Designing a Minibinder for a DUF1330 Domain-Containing Protein

A phenylalanine sits on a helix of our target, a DUF1330 domain-containing protein from Gammaproteobacteria, with tyrosines and acidic side chains nearby. What should an 80-residue minibinder offer such a surface? All the structures and binding effects that follow are computed, and only experiments could confirm them.

The target sequence is MNKKGYLLAELTITDPSVFYEDYMTKVKPILKKFEAKFLVATDSPEVIEGERVVPRVIFLEFSSVEKAREFYYSPEYEDIIDFRFKSSSAHLYILDGLPG

The starting binder is SNVVGMFNFKSSASKERFKFYLRKARALLDGNASAEALYALVRELRVALMNAIAAGDKEELKGHRYLRRKVVSEIARKLQ

Predicted structure:
């Protein structure tokens, strides 16, 4: 059984300069270190149902849910996460994948 | 140690919020708390940090960031 781990983020960007220039430039190398794979990165999700407006979706795959937690709670990510807090609001989930 | 004195809180309310989380963090870190208890505290600190950002309270932000870093370091250690 090779269960993957996932991180799903629904984001509203409130300061694009800080988000793209400060946060994204710094988080990408950290994601690479933890071997995250971008499955989805879109600024235009099609909302089929629901009351939430969701302008951006990020969906990441990790080798396990443990690896997703290791990324999220890493000292490297902690050092830069405030750039995301200052520049966006989010609903962010770590999800255990089905066996498969 | 005088961790409270490391920061120039702009109000007694800001100082008391920091002291509350400092006590909570110390209790969990000194007590070798479970990963789940540490996760819960990190979530609380991130809310407190977002509130400090919204209020423009730079000293409270620094204080909550300090505590969050300590708790995250312990989580990282437990995950290894």

On the binder's second helix, Y39 and V42 lie against target Y73, while R46, L49 and M50 gather around that phenylalanine, F85. From the third helix, R65, R68 and R69 form salt bridges with the target's acidic patch of E78, D79 and D82. Each candidate is built on the current lead and compared with it, beginning with this design.

What happens with R68V, which puts a small branched side chain on the third helix? It comes out behind in the prediction. Binder R68 pairs with target E78 and D82, whereas the valine variant cannot be placed reliably. Valine presumably lacks the reach and polarity this spot needs.

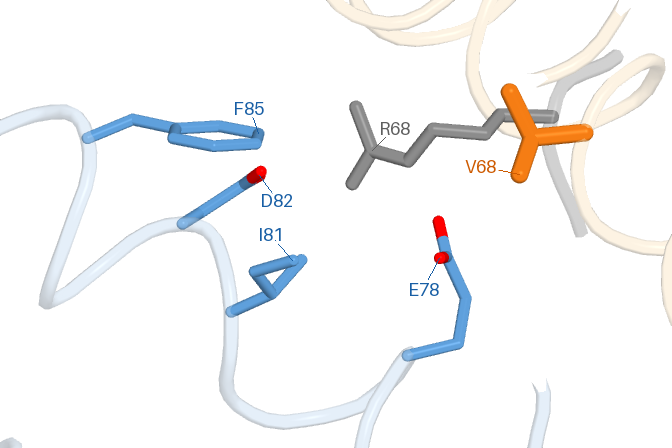
R68V is shown with target E78, I81, D82 and F85, with the old side chain gray, the new one orange and target residues blue. The close-ups each come from a single predicted structure, whose polar contacts are dashed; the text counts only contacts that most of the models share.

How does Y39W+I75W fare, with a tryptophan on each of these helices? The modelled interface deteriorates sharply. Both original residues rest on target Y73, and Y39 also meets target R69. No dependable arrangement emerges for the variant; crowding is plausible, though either ring could be responsible.

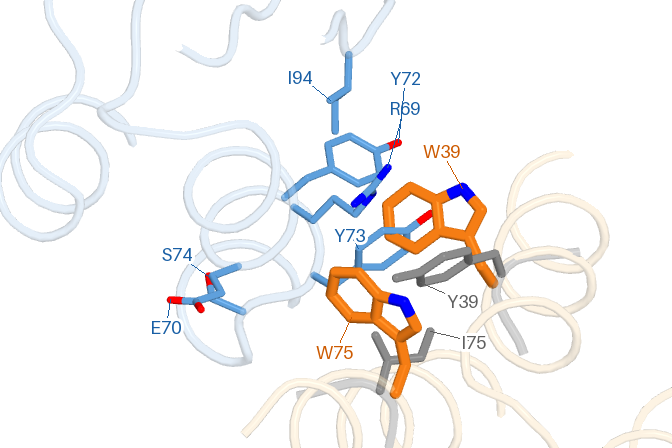
Y39W+I75W is laid onto the earlier design's pose, near target R69, Y72 and Y73.

And R69Y+V72L, both on the third helix? This candidate falls far behind in the prediction. In the current lead, binder R69 pairs with target D79 and binder V72 touches target E78. Tyrosine removes a positive charge and leucine adds bulk, but their placement is uncertain and their effects cannot be separated.

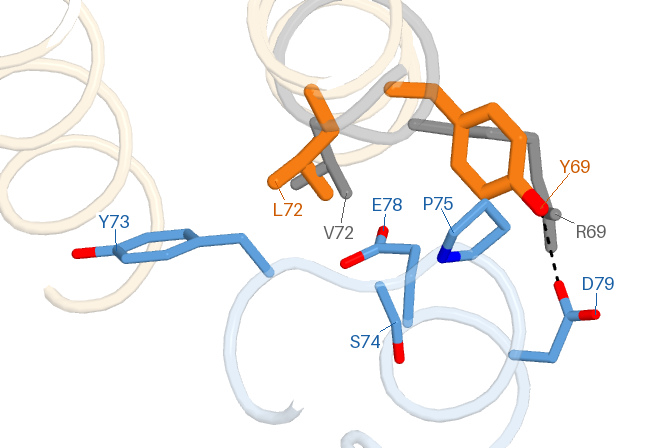
R69Y+V72L appears beside target Y73, P75, E78 and D79.

What about R46F, trading charge for an aromatic ring on the second helix? The modelled interface improves greatly, making this the current lead. Arginine touches target Y72, I81 and F85, with a hydrogen bond to Y72 and a salt bridge to E78; phenylalanine simply lies against F85. Elsewhere, binder M50 reaches target S89 and binder R65 engages the side chain and backbone of target E78, although binder R68 loses its bridge to target D82. A ring probably suits the nonpolar surroundings of F85, where shielding a charge from water is costly.

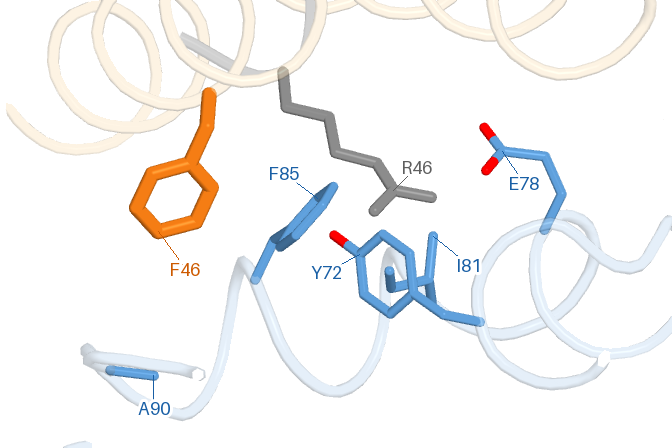
R46F is shown among target Y72, E78, I81, F85 and A90.

With F46 in place, what does R68L do? It puts the design far behind in the prediction, with no trustworthy docking. In the current lead, binder R68 hydrogen-bonds to target Y72, pairs with E78 and lies along F85. Leucine could supply nonpolar surface, so the missing polar interactions are the likelier cause.

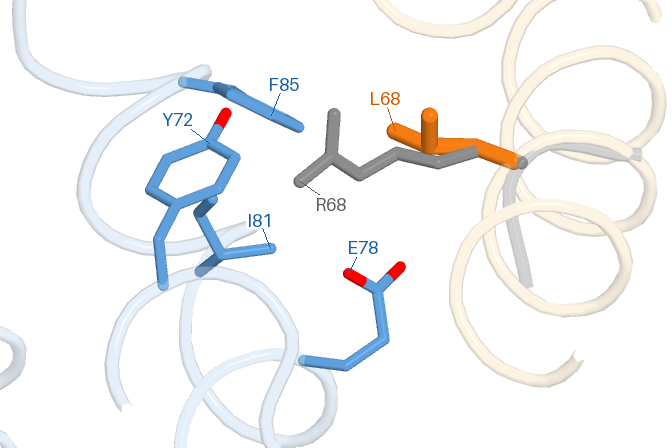
R68L is overlaid on the earlier pose beside target Y72, E78 and F85.

Suppose two arginines change together, as in R65H+R68D? The modelled interface deteriorates severely. Binder R65 bridges to target E78 and D82, and binder R68 shares E78. The new contacts are unresolved, but a mostly neutral histidine and a negative aspartate would plausibly exchange attraction for repulsion.

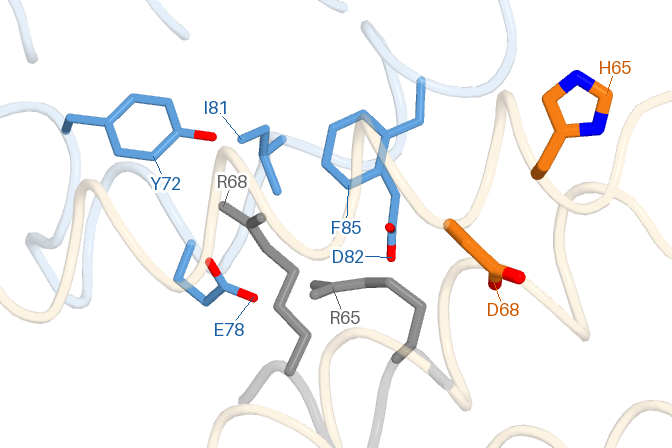
R65H+R68D is laid onto the earlier pose with target Y72, E78, D82 and F85.

Where does L49A+R68L, shortening a side chain on each helix, end up? Far behind in the prediction, and without a settled binding position. Both original residues contact target F85. Because R68L alone is already very damaging, we learn little about the alanine.

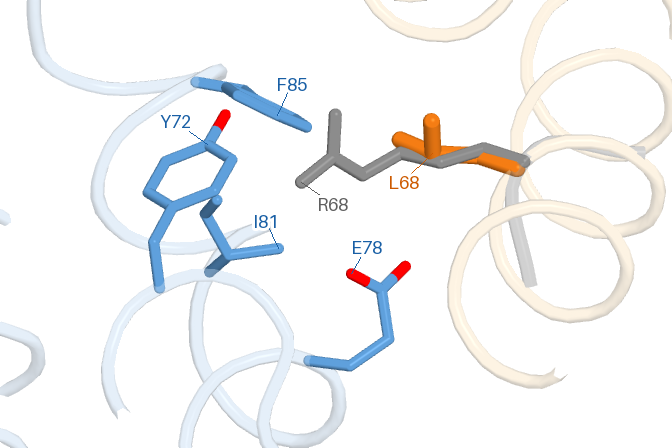
R68L is superimposed on the earlier pose near target Y72, E78, I81 and F85.

What follows from M50R, which adds a charge to the second helix? The modelled interface deteriorates greatly. Binder M50 fits against target F85 and S89, while the arginine variant finds no convincing fit. This uncharged corner probably offers little to repay the cost of drawing arginine out of water.

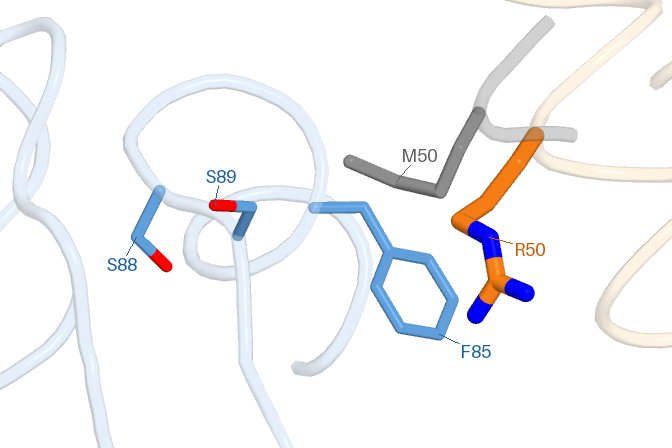
M50R is drawn with target F85, S88 and S89.

How about lysine there and a ring on the third helix, M50K+I75F? The pair comes out far behind in the prediction. Binder M50 covers target F85 and S89, and binder I75 meets target Y73; neither replacement can be located with confidence. Charge at position 50 may again be the trouble, though the phenylalanine could contribute.

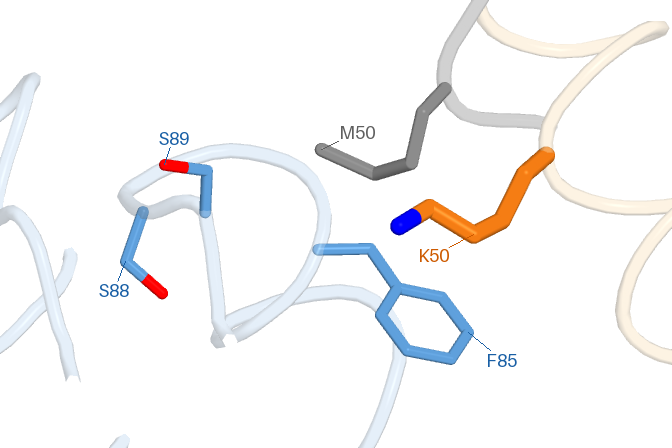
M50K appears next to target F85, S88 and S89.

What difference does a hydroxyl make, in F46Y? The modelled interface improves, and this candidate becomes the current lead. The ring stays against target F85, and the tyrosine adds a hydrogen bond to the backbone of target A90. The gain likely comes from adding a directional bond without giving up the packing.

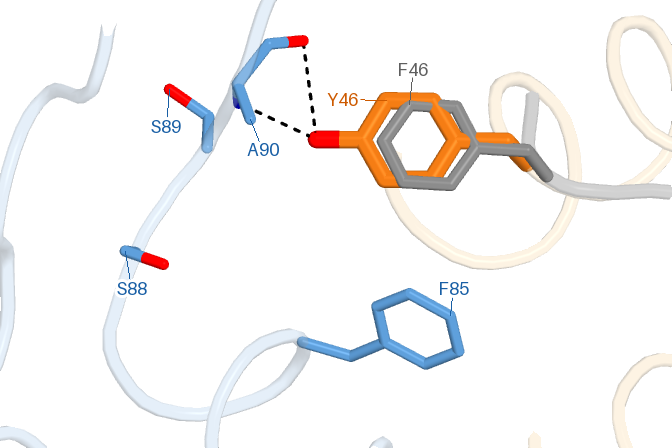
F46Y is shown with target F85, S88, S89 and A90.

What would you expect from R65L on the third helix? It comes out about level in the prediction and is not carried forward. Arginine's salt bridge to target D82 goes, as does the one between binder R69 and target D79. However, leucine nestles against target D82 and F85, and binder I53 reaches target K86. Packing seems to offset the lost charge pairing.

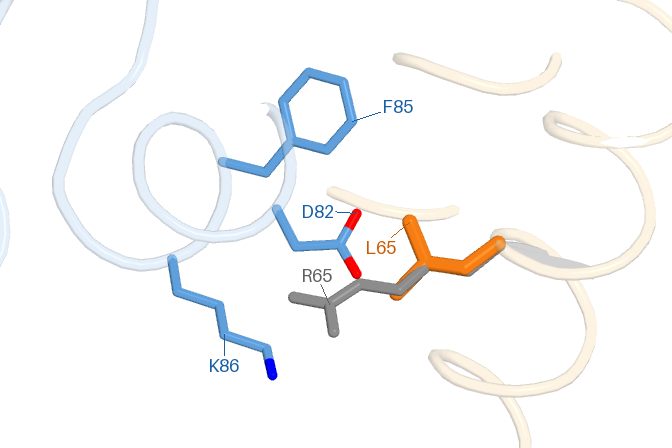
R65L is pictured beside target D82, F85 and K86.

How do the aromatic substitutions M50Y+I75W compare? They land far behind in the prediction. The original methionine touches target F85 and S89, and the isoleucine touches target Y73. Large rigid rings may not fit these spaces, but with no reliable complex and both changed at once, that remains a guess.

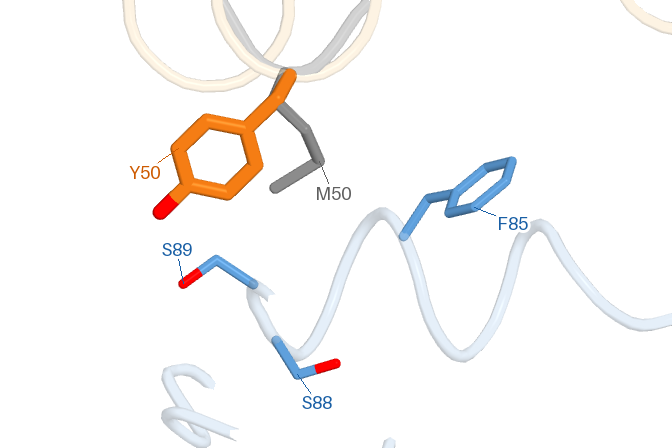
M50Y is laid onto the earlier pose beside target F85, S88 and S89.

What if arginine returns to position 46 and leaves position 68, in Y46R+R68L? The modelled interface deteriorates sharply, leaving the binder's placement unclear. The candidate removes both the tyrosine bonded to target A90 and the arginine bonded to target Y72 and E78. Apparently an arginine at 46 cannot cover for those losses.

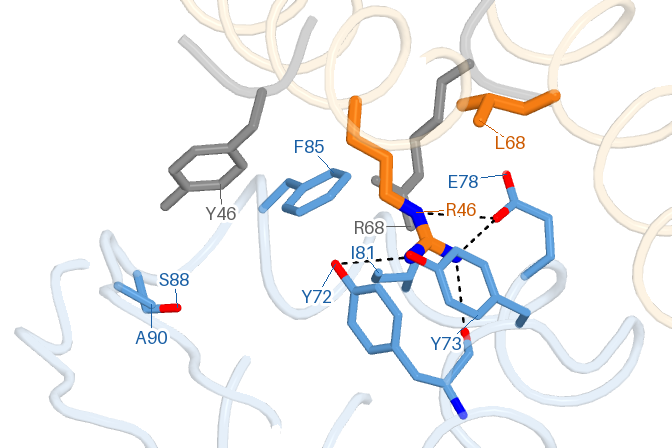
Y46R+R68L appears among target Y72, E78, F85 and A90.

What comes of the single binder substitution R69N? It finishes far behind in the prediction, with no well-defined docking. In the current lead this arginine lies against target E78 and bridges to D79 and D82. Asparagine is polar but short and neutral, which suggests that charge, reach or both matter here.

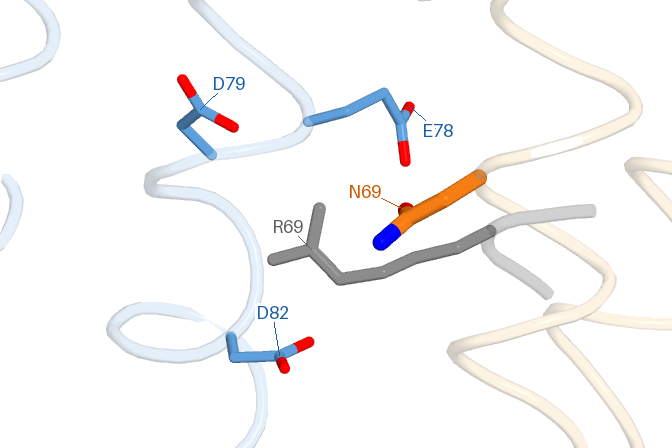
R69N is drawn with target E78, D79 and D82.

And an acidic residue on each helix, Y46E+L79D? The modelled interface deteriorates severely. Binder Y46 engages target F85 and A90, while binder L79 rests on target R69 and Y73. The variant's geometry is uncertain, but carboxylates are probably poor replacements for these packing surfaces.

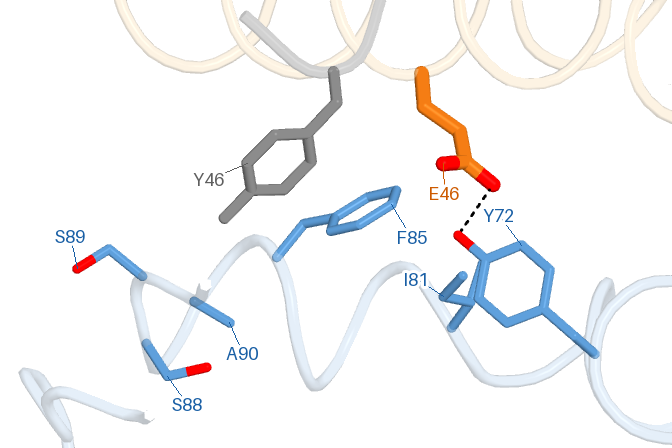
Y46E is shown near target Y72, I81, F85 and A90.

How does a positive charge near the binder's end, L79K, turn out? It comes out behind in the prediction. Leucine's packing against target R69 and Y73 gives way to a lysine close to that same positive arginine, where repulsion is likely. The binder's own R69 also loses its salt bridge to target D79.

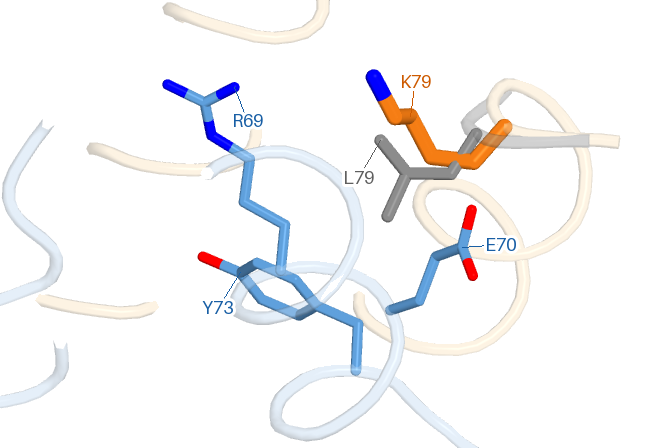
L79K appears beside target R69, E70 and Y73.

What of V72T, which keeps the shape but introduces a hydroxyl? The modelled interface is essentially unchanged, so valine stays. Threonine preserves the contacts with target Y73 and E78 and adds a hydrogen bond to E78. That bond may only repay the cost of taking the hydroxyl out of water.

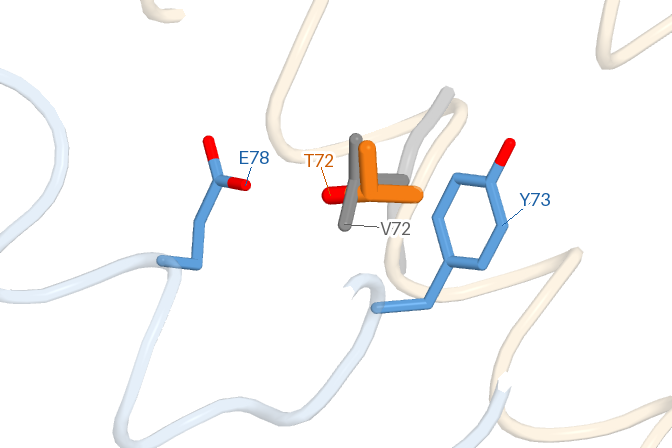
V72T is pictured with target Y73 and E78.

Suppose the positive charge moves along the third helix, through R68Y+V72K? This candidate comes out behind in the prediction. Binder Y68 keeps the hydrogen bond to target Y72 and the contact with F85, but loses E78. Binder K72, replacing a valine that only packs, bridges to target E78, bonds to the backbone of target Y72 and touches Y72 and Y73. Together they seem to replace the arginine only in part, though the contacts do not clearly explain the shortfall.

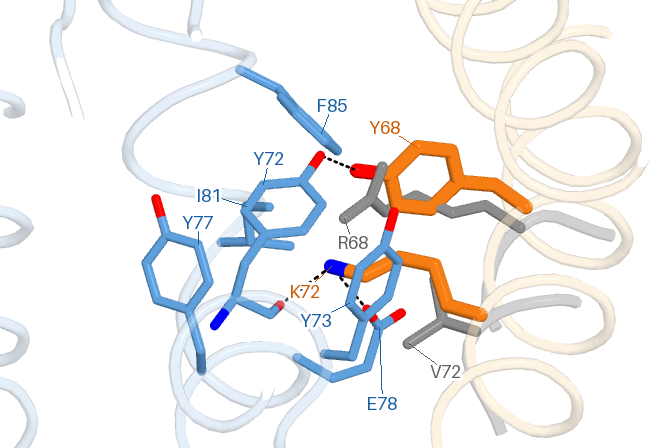
R68Y+V72K is shown among target Y72, Y73, E78 and F85.

What results from Y39M+L61Y, removing a ring from the second helix and adding one to the third? The modelled interface improves, and the candidate takes over as the current lead. Methionine keeps the contact with target Y73. Whereas binder L61 has no consistent partner, Y61 hydrogen-bonds to target D82 and lies against D82 and K86. Binder I53 also gains target K86, while binder M50 and R69 stop touching target S89 and E78, respectively. The new tyrosine is a tempting explanation, but neither substitution is tested alone.

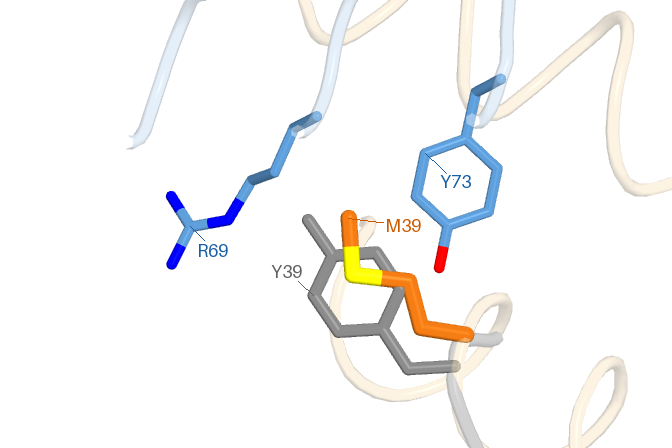
Y39M is drawn beside target R69 and Y73.

This last candidate is the best overall. It carries Y39M+R46Y+L61Y and comes out far ahead of the starting design in the prediction.

Its sequence is SNVVGMFNFKSSASKERFKFYLRKARALLDGNASAEALMALVRELYVALMNAIAAGDKEEYKGHRYLRRKVVSEIARKLQ

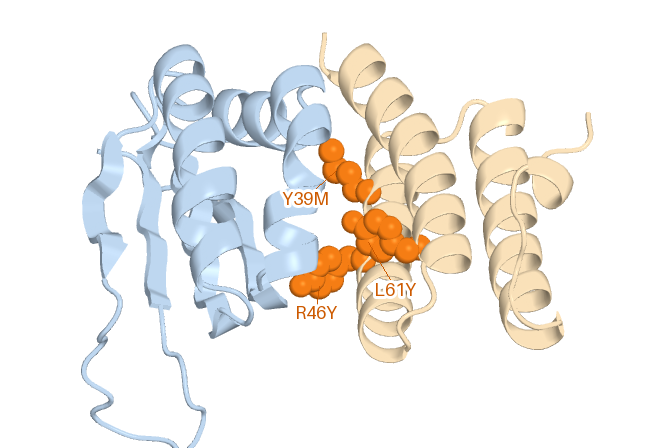
The whole final complex shows the target in pale blue and the binder in pale orange, with side chains that differ from the start as orange spheres.

So what does this target want from a binder? Around target F85, the predictions favor an aromatic ring at binder position 46, preferably a tyrosine that reaches the backbone of target A90, accompanied by the binder's nonpolar L49, M50 and I53. Facing the acidic patch, they favor arginine at binder positions 68 and 69, while 65 accepts leucine too. Tyrosine at 61, meeting target D82 and K86, is favored in combination with methionine at 39.

Around target Y73, the preferred design uses moderately sized nonpolar side chains at binder positions 39, 72, 75 and 79, with threonine tolerated at 72. The predictions argue against replacing the arginines at 68 and 69 and against charges at 46, 50 or 79. Bulky rings at 50 and 75 also look unfavorable, although that evidence comes only from paired substitutions.